# Side-chain replacements in a nanobody against a DUF995 protein

The target was a DUF995 domain-containing protein from Litoreibacter.

Target sequence: MRVFVASLIAMSVLATGASADGFKRIMTEAEYLSIVAGKNYCNETGCWKARKNGRMTGKFGKAKFKAKWKWHKGFGCRSGTLGGKKVPDDCQLFEVSGKKLRVTRNQGRGKQVVYSHN

Starting nanobody, numbered sequentially along the chain: QVQLVESGGGLVQAGGSLRLSCAASGFTRPIDAMGWYRQAPGKEREFVAAIIWSGGDTYYADSVKGRFTISRDNAKNTVYLQMNSLKPEDTAVYYCAVGDPMGIFEGGAADYWGQGTQVTVSS

Predicted structure:
Amino acid sequence: MRVFVASLIAMSVLATGASADGFKRIMTEAEYLSIVAGKNYCNETGCWKARKNGRMTGKFGKAKFKAKWKWHKGFGCRSGTLGGKKVPDDCQLFEVSGKKLRVTRNQGRGKQVVYSHN
Amino acid sequence: QVQLVESGGGLVQAGGSLRLSCAASGFTRPIDAMGWYRQAPGKEREFVAAIIWSGGDTYYADSVKGRFTISRDNAKNTVYLQMNSLKPEDTAVYYCAVGDPMGIFEGGAADYWGQGTQVTVSS
């Protein structure tokens, strides 16, 4: 009979994605679909929507945004066009706070923008 | 290195005009888009205008449509902002930005920013 040294199994529920400003990281495709898909996210120049089928559409100024998204290892990756011109492919870190969505380019290492839906 | 040099700011009476310039240098590949942003004291930086370098398509914030005109000189890698019918609410530091079109429209995702030029509109 082996004696188990009972390490205190603290429930590791403390590894949260929540930041001090109330944003919580979207970690999975299921979360992204539930929180983000179907909603029209806007900033001061335009709006975009991601659909469950992996398509994205939107408009910034007069320029049509058309893209595809794919979830990969905790990032939302997109490829597409704006006004018919290719935009850089990018895998982005997504965070949510109520109606706000914070998007950080380059797998969380790049520039950050905030959108709101309603 | 990459440099953006704004000029043309200053003090002007309400109803007056100013023309801002932003000369870009030090780029190793063609410019994709340029834009203007502004920041008033105590406010967040906000979009003013953008131009897509190839084709010359222009975009404006609602607050400046019909009063401001963005234009470019391809040979000089220079963007201009003609500001007419200026209002006290247009008082701000104006920043030139360069990036891909998506980065310009997303605001915080522009690749390079100038140091800014002050525009002050007195009533």

All structures and binding effects described here are computed predictions and may be mistaken.

## 1. P101R

The replacement P101R, in the nanobody's CDR3, left predicted affinity essentially unchanged. Proline had only grazed target L82, whereas arginine lay against both L82 and K85. The added contact brought no evident benefit, perhaps because it put a positive charge near a lysine. The starting nanobody remained the current lead.

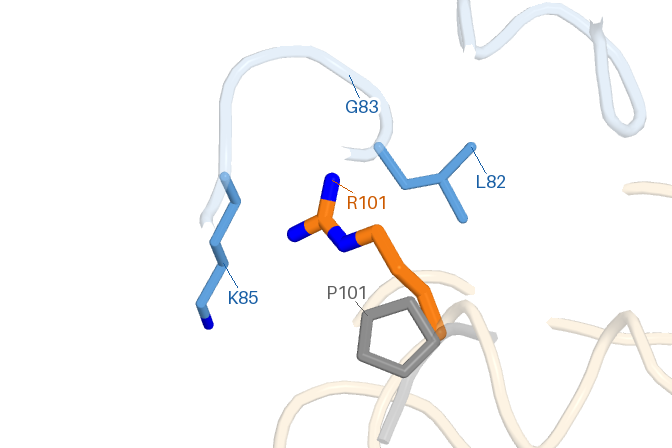
P101R near target L82, G83 and K85, with the old side chain in gray, the new one in orange and target residues in blue. Throughout, dashed lines are the polar contacts of just the one model drawn; some don't hold up in repeat predictions, and the text doesn't count them.

## 2. G108T

G108T in CDR3 was predicted neither to stabilize nor to destabilize the complex. Glycine had made marginal contact with target K111, Q112 and V113, and threonine formed a hydrogen bond to the Q112 backbone. That bond may only have repaid the cost of taking the hydroxyl out of water. Glycine was retained.

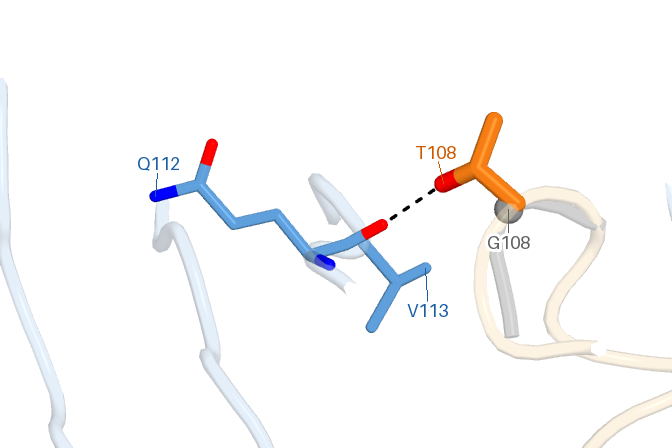
G108T beside target Q112 and V113.

## 3. E106S

With E106S in CDR3, predicted affinity decreased. The glutamate had formed salt bridges with target R78 and R105, rested against V113 and Y115, and hydrogen-bonded to Y115. Serine, which could not be placed reliably, was probably unable to replace these interactions with its short, neutral side chain. The replacement was dropped.

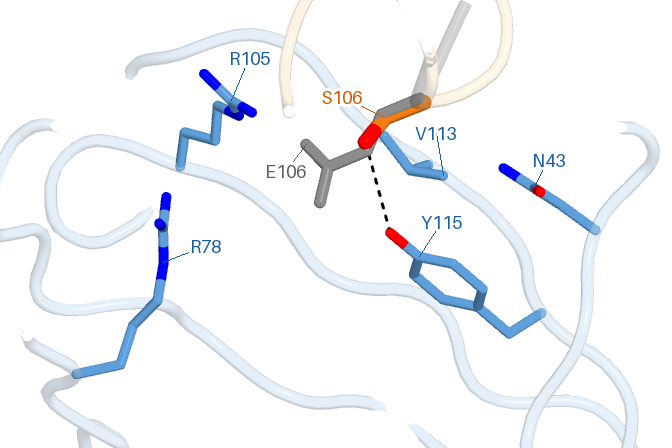
E106S among target N43, R78, R105, V113 and Y115.

## 4. E106D

The E106D design was expected to be a weaker binder than the current lead and was set aside. Aspartate kept the negative charge but was one methylene shorter, and its bound position was uncertain. Charge alone therefore seemed insufficient: reaching the target's arginines and Y115 may have required the full length of glutamate.

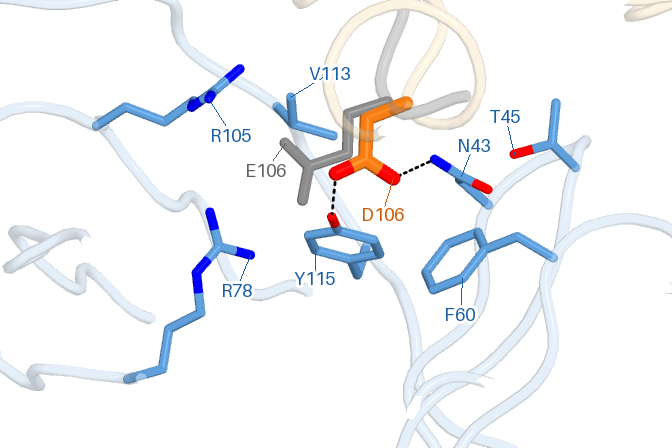
E106D with nearby target residues, including R78, R105 and Y115.

## 5. E106Y

E106Y was predicted to destabilize the complex and was not kept. Tyrosine offered a broad ring and a hydroxyl, but no negative charge to pair with target R78 and R105. No dependable geometry emerged, so the loss of those salt bridges was only a likely explanation.

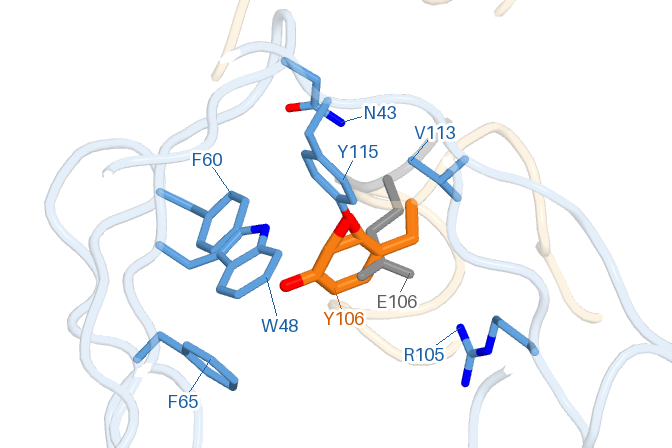
E106Y with target residues including W48, F60, R105 and Y115.

## 6. A109I

Predicted affinity decreased with A109I in CDR3, and alanine was retained. Its methyl group had rested against target R105, while isoleucine's contacts could not be established. A bulky, branched side chain may have been hard to accommodate so close to the arginine.

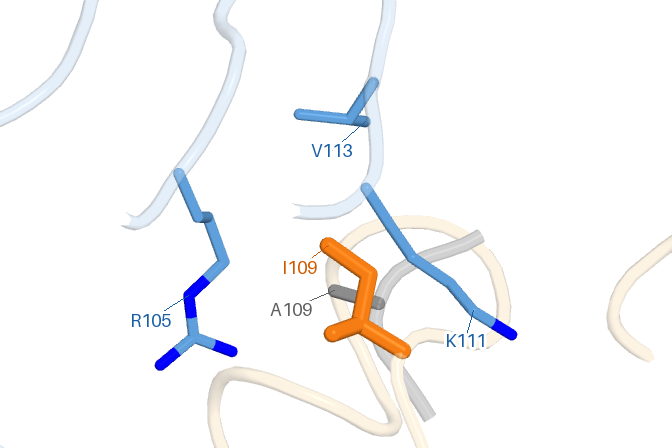
A109I beside target R105, K111 and V113.

## 7. D100A

The CDR3 replacement D100A was expected to give a weaker binder and was discarded. Aspartate had lain against target P88 and formed a salt bridge with R105. The alanine design had no well-defined binding mode, but a methyl group cannot form that ion pair, which plausibly accounted for the decline.

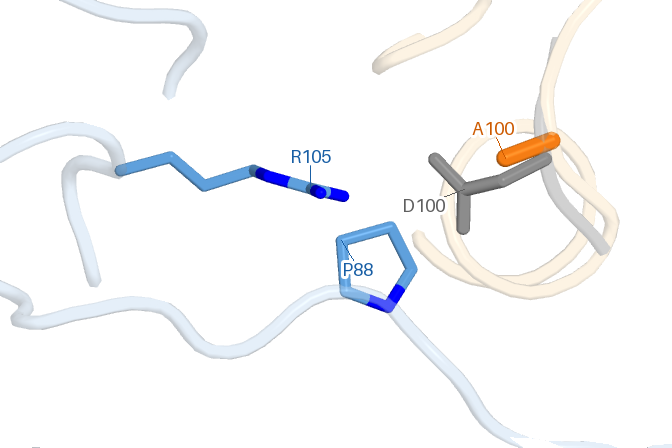
D100A near target P88 and R105.

## 8. E106M

E106M decreased predicted affinity, leaving the current lead in place. Methionine is long and flexible like glutamate, and could in principle have covered target V113 and Y115. Its placement was unresolved, but the outcome suggested that length without a carboxylate did not suit this basic site.

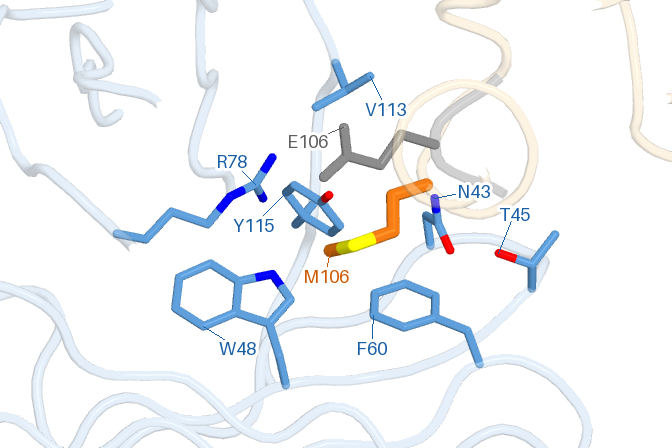
E106M laid onto the earlier design's pose, near target residues including R78, V113 and Y115.

## 9. E106A

The replacement E106A was predicted to destabilize the complex and was not adopted. Alanine removed both the carboxylate that had engaged target R78, R105 and Y115 and most of the chain beneath it. Although the new contacts were uncertain, a loss with so small a residue argued against crowding as the common problem at this position.

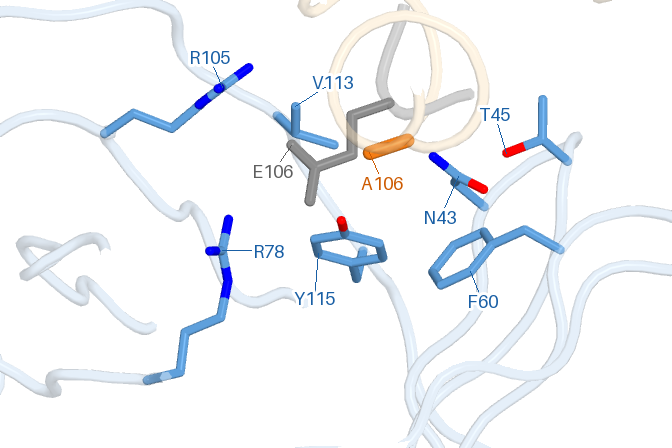
E106A with target residues including R78, R105, V113 and Y115.

## 10. A109M

The design carrying A109M was expected to be a weaker binder, so alanine stayed. No trustworthy arrangement replaced alanine's contact with target R105. Since unbranched methionine fared as branched isoleucine had, size seemed a likelier obstacle than branching.

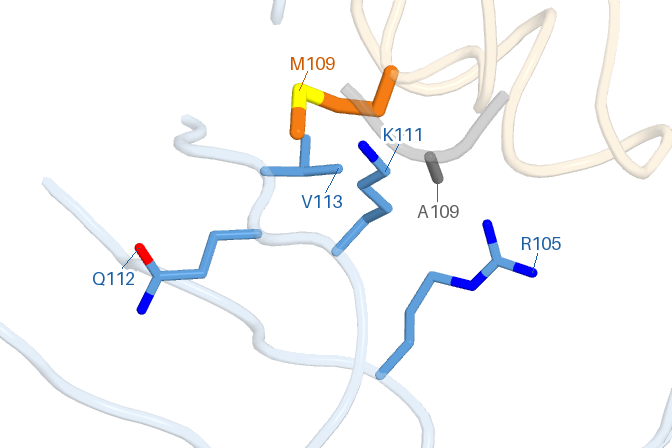
A109M beside target R105, K111, Q112 and V113.

## 11. P101V

With P101V, predicted affinity increased, and this design became the current lead. Where proline had scarcely reached target L82, valine nestled against L82 and V87. A compact hydrocarbon side chain apparently suited these nonpolar residues better than arginine had.

Elsewhere, nanobody D62 gained a salt bridge with target K62, while nanobody E106 lost its bridge to target R105. The benefit therefore may not have been wholly local.

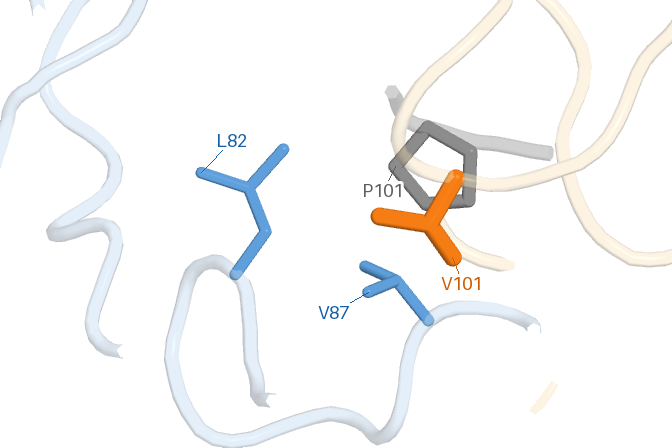
P101V next to target L82 and V87.

## 12. G108D

Added to the current lead, G108D was predicted to destabilize the complex and was dropped. Glycine had only brushed target K111 and Q112, and aspartate could not be located with confidence. Threonine had been tolerated in the starting design, so the difficulty may have lain in accommodating a carboxylate rather than simply in losing glycine.

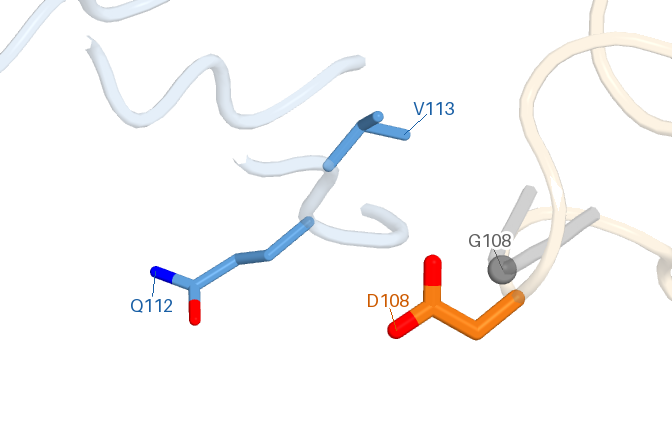
G108D near target Q112 and V113.

## 13. D100Y

Predicted affinity decreased sharply with D100Y, and aspartate was kept. Tyrosine's position was undetermined, but it could not have reproduced the salt bridge to target R105. Its ring may also have been too large for the space beside target P88.

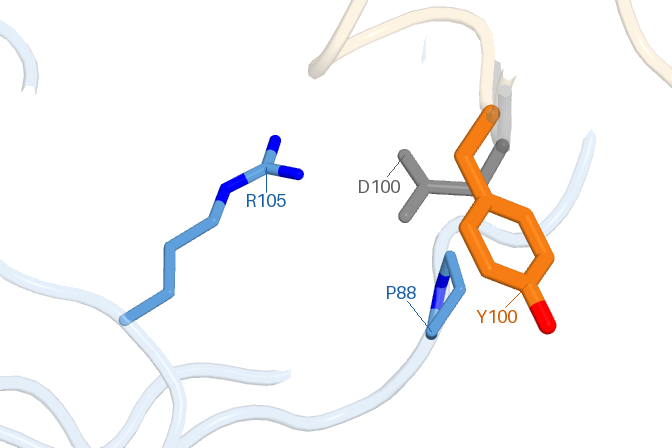
D100Y beside target P88 and R105.

## 14. G103S

G103S in CDR3 was predicted to stabilize the complex greatly, and it joined P101V in the current lead. Serine, like glycine, made only glancing contact with target R105, so its own contacts did not explain the gain.

Elsewhere, interactions seen in the starting design returned. Nanobody F47 regained packing and a backbone hydrogen bond with target E44, and nanobody F105 regained a backbone hydrogen bond to target N43. Nanobody I52 lost contact with target K85, while target K62 lost both its salt bridge to nanobody D62 and its proximity to the like-charged nanobody K65. Serine is less flexible than glycine and may have steadied the loop, altering how the nanobody sat.

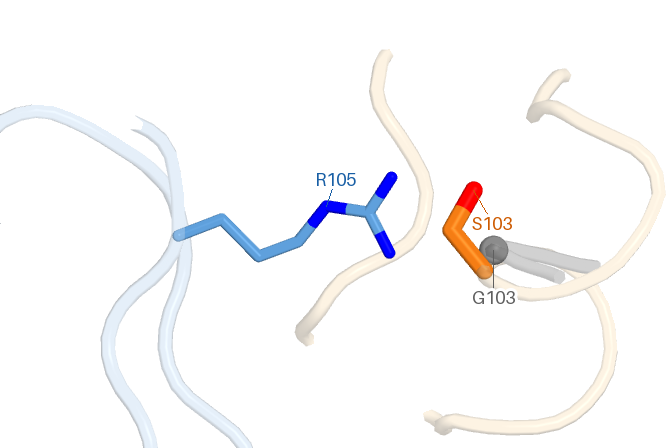
G103S near target R105.

## 15. G55T

The CDR2 replacement G55T was expected to make a much weaker binder and was not carried forward. Glycine had lightly touched target K85. Threonine made no persistent contact with the target, and the neighboring nanobody S54 lost its backbone hydrogen bond to K85. Glycine may have permitted a backbone turn that a β-branched residue could not readily adopt.

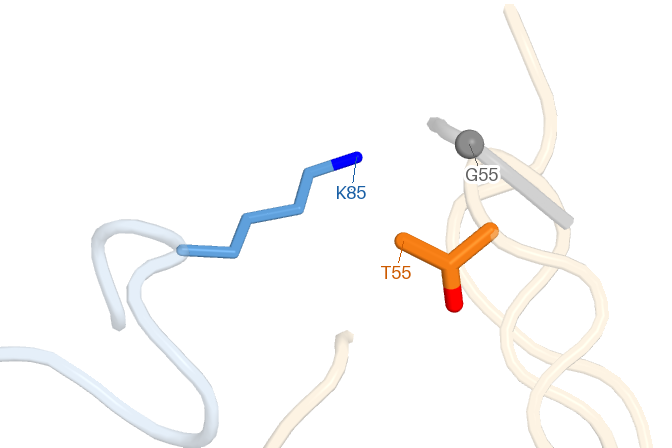
G55T near target K85.

## 16. D100L

D100L was predicted to destabilize the complex severely and was discarded. Leucine roughly resembles aspartate in shape but has no charge to offer target R105. Its contacts were uncertain, yet together with the alanine and tyrosine designs it pointed to the salt bridge as more important than packing against target P88.

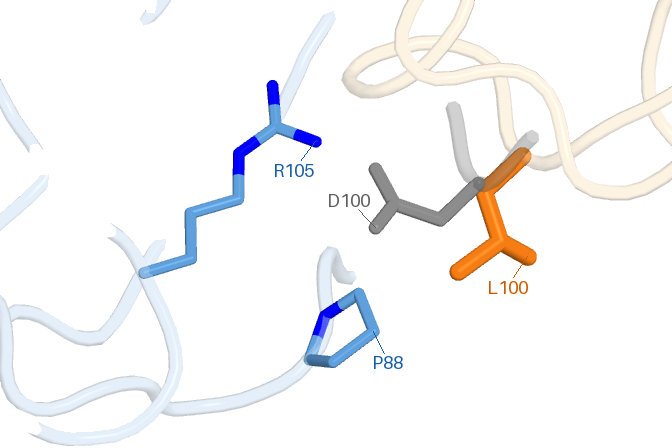
D100L next to target P88 and R105.

## 17. E106W

With E106W, predicted affinity decreased steeply, and glutamate stayed. In the current lead it had paired with target R105, leaned on V113 and hydrogen-bonded to Y115. Tryptophan had no reliable placement, and probably combined the loss of charge with excessive bulk.

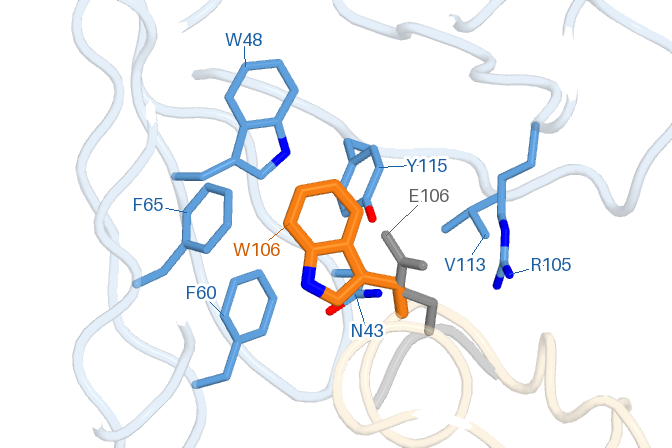
E106W with target residues including W48, F60, R105 and Y115.

## 18. G107K

The design with G107K in CDR3 was expected to be a stronger binder and became the current lead. Glycine had made no lasting contact with the target, whereas lysine formed a salt bridge with target E44. The long, positive side chain probably helped by reaching an acidic group that glycine could not engage.

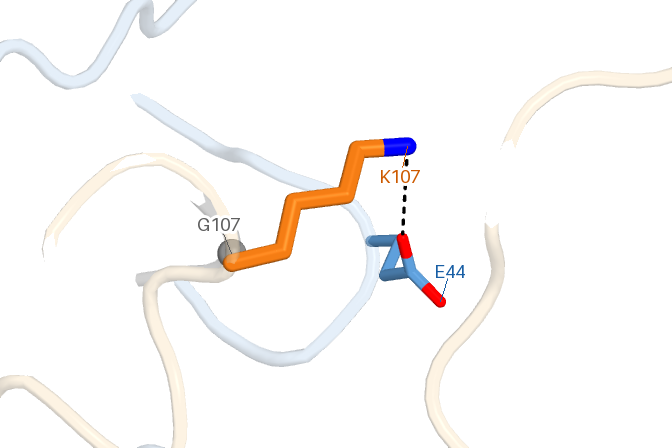
G107K beside target E44.

## What the predictions favored

The best design overall carried P101V, G103S and G107K, and was expected to be a much stronger binder than the starting nanobody. Its interface was modelled with confidence.

Final sequence: QVQLVESGGGLVQAGGSLRLSCAASGFTRPIDAMGWYRQAPGKEREFVAAIIWSGGDTYYADSVKGRFTISRDNAKNTVYLQMNSLKPEDTAVYYCAVGDVMSIFEKGAADYWGQGTQVTVSS

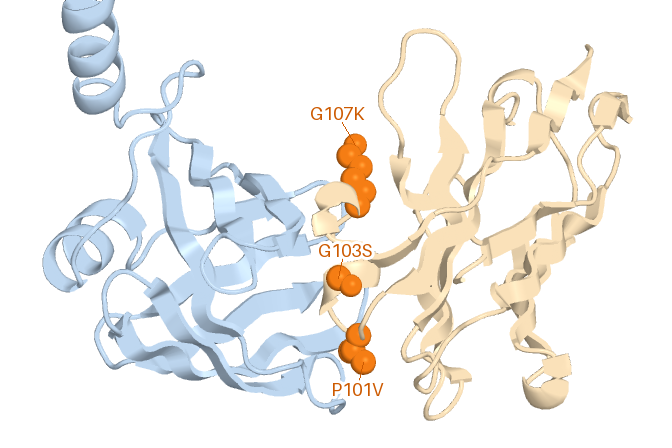
The whole final complex, with the target in pale blue, the nanobody in pale orange and the side chains that differ from the start as orange spheres.

The predictions favored a CDR3 that matched the target's charges site by site: nanobody D100 and E106 against target R105, and nanobody K107 against target E44. They also favored a compact nonpolar valine at nanobody position 101, near target L82, and serine at 103, possibly for its effect on loop shape.

Nanobody M102 and F105 covered a hydrophobic patch formed by target F60, F65, L82 and V87. Nanobody F47 and Y59 added packing, and F47, S54, F105, A110 and D111 took part in backbone hydrogen bonds. These residues were never replaced, so their side-chain preferences remained untested.

The changes to avoid in the nanobody, on these predictions, were removing the charge at 100, shortening or neutralizing E106, enlarging A109, and introducing aspartate at 108 or threonine at 55.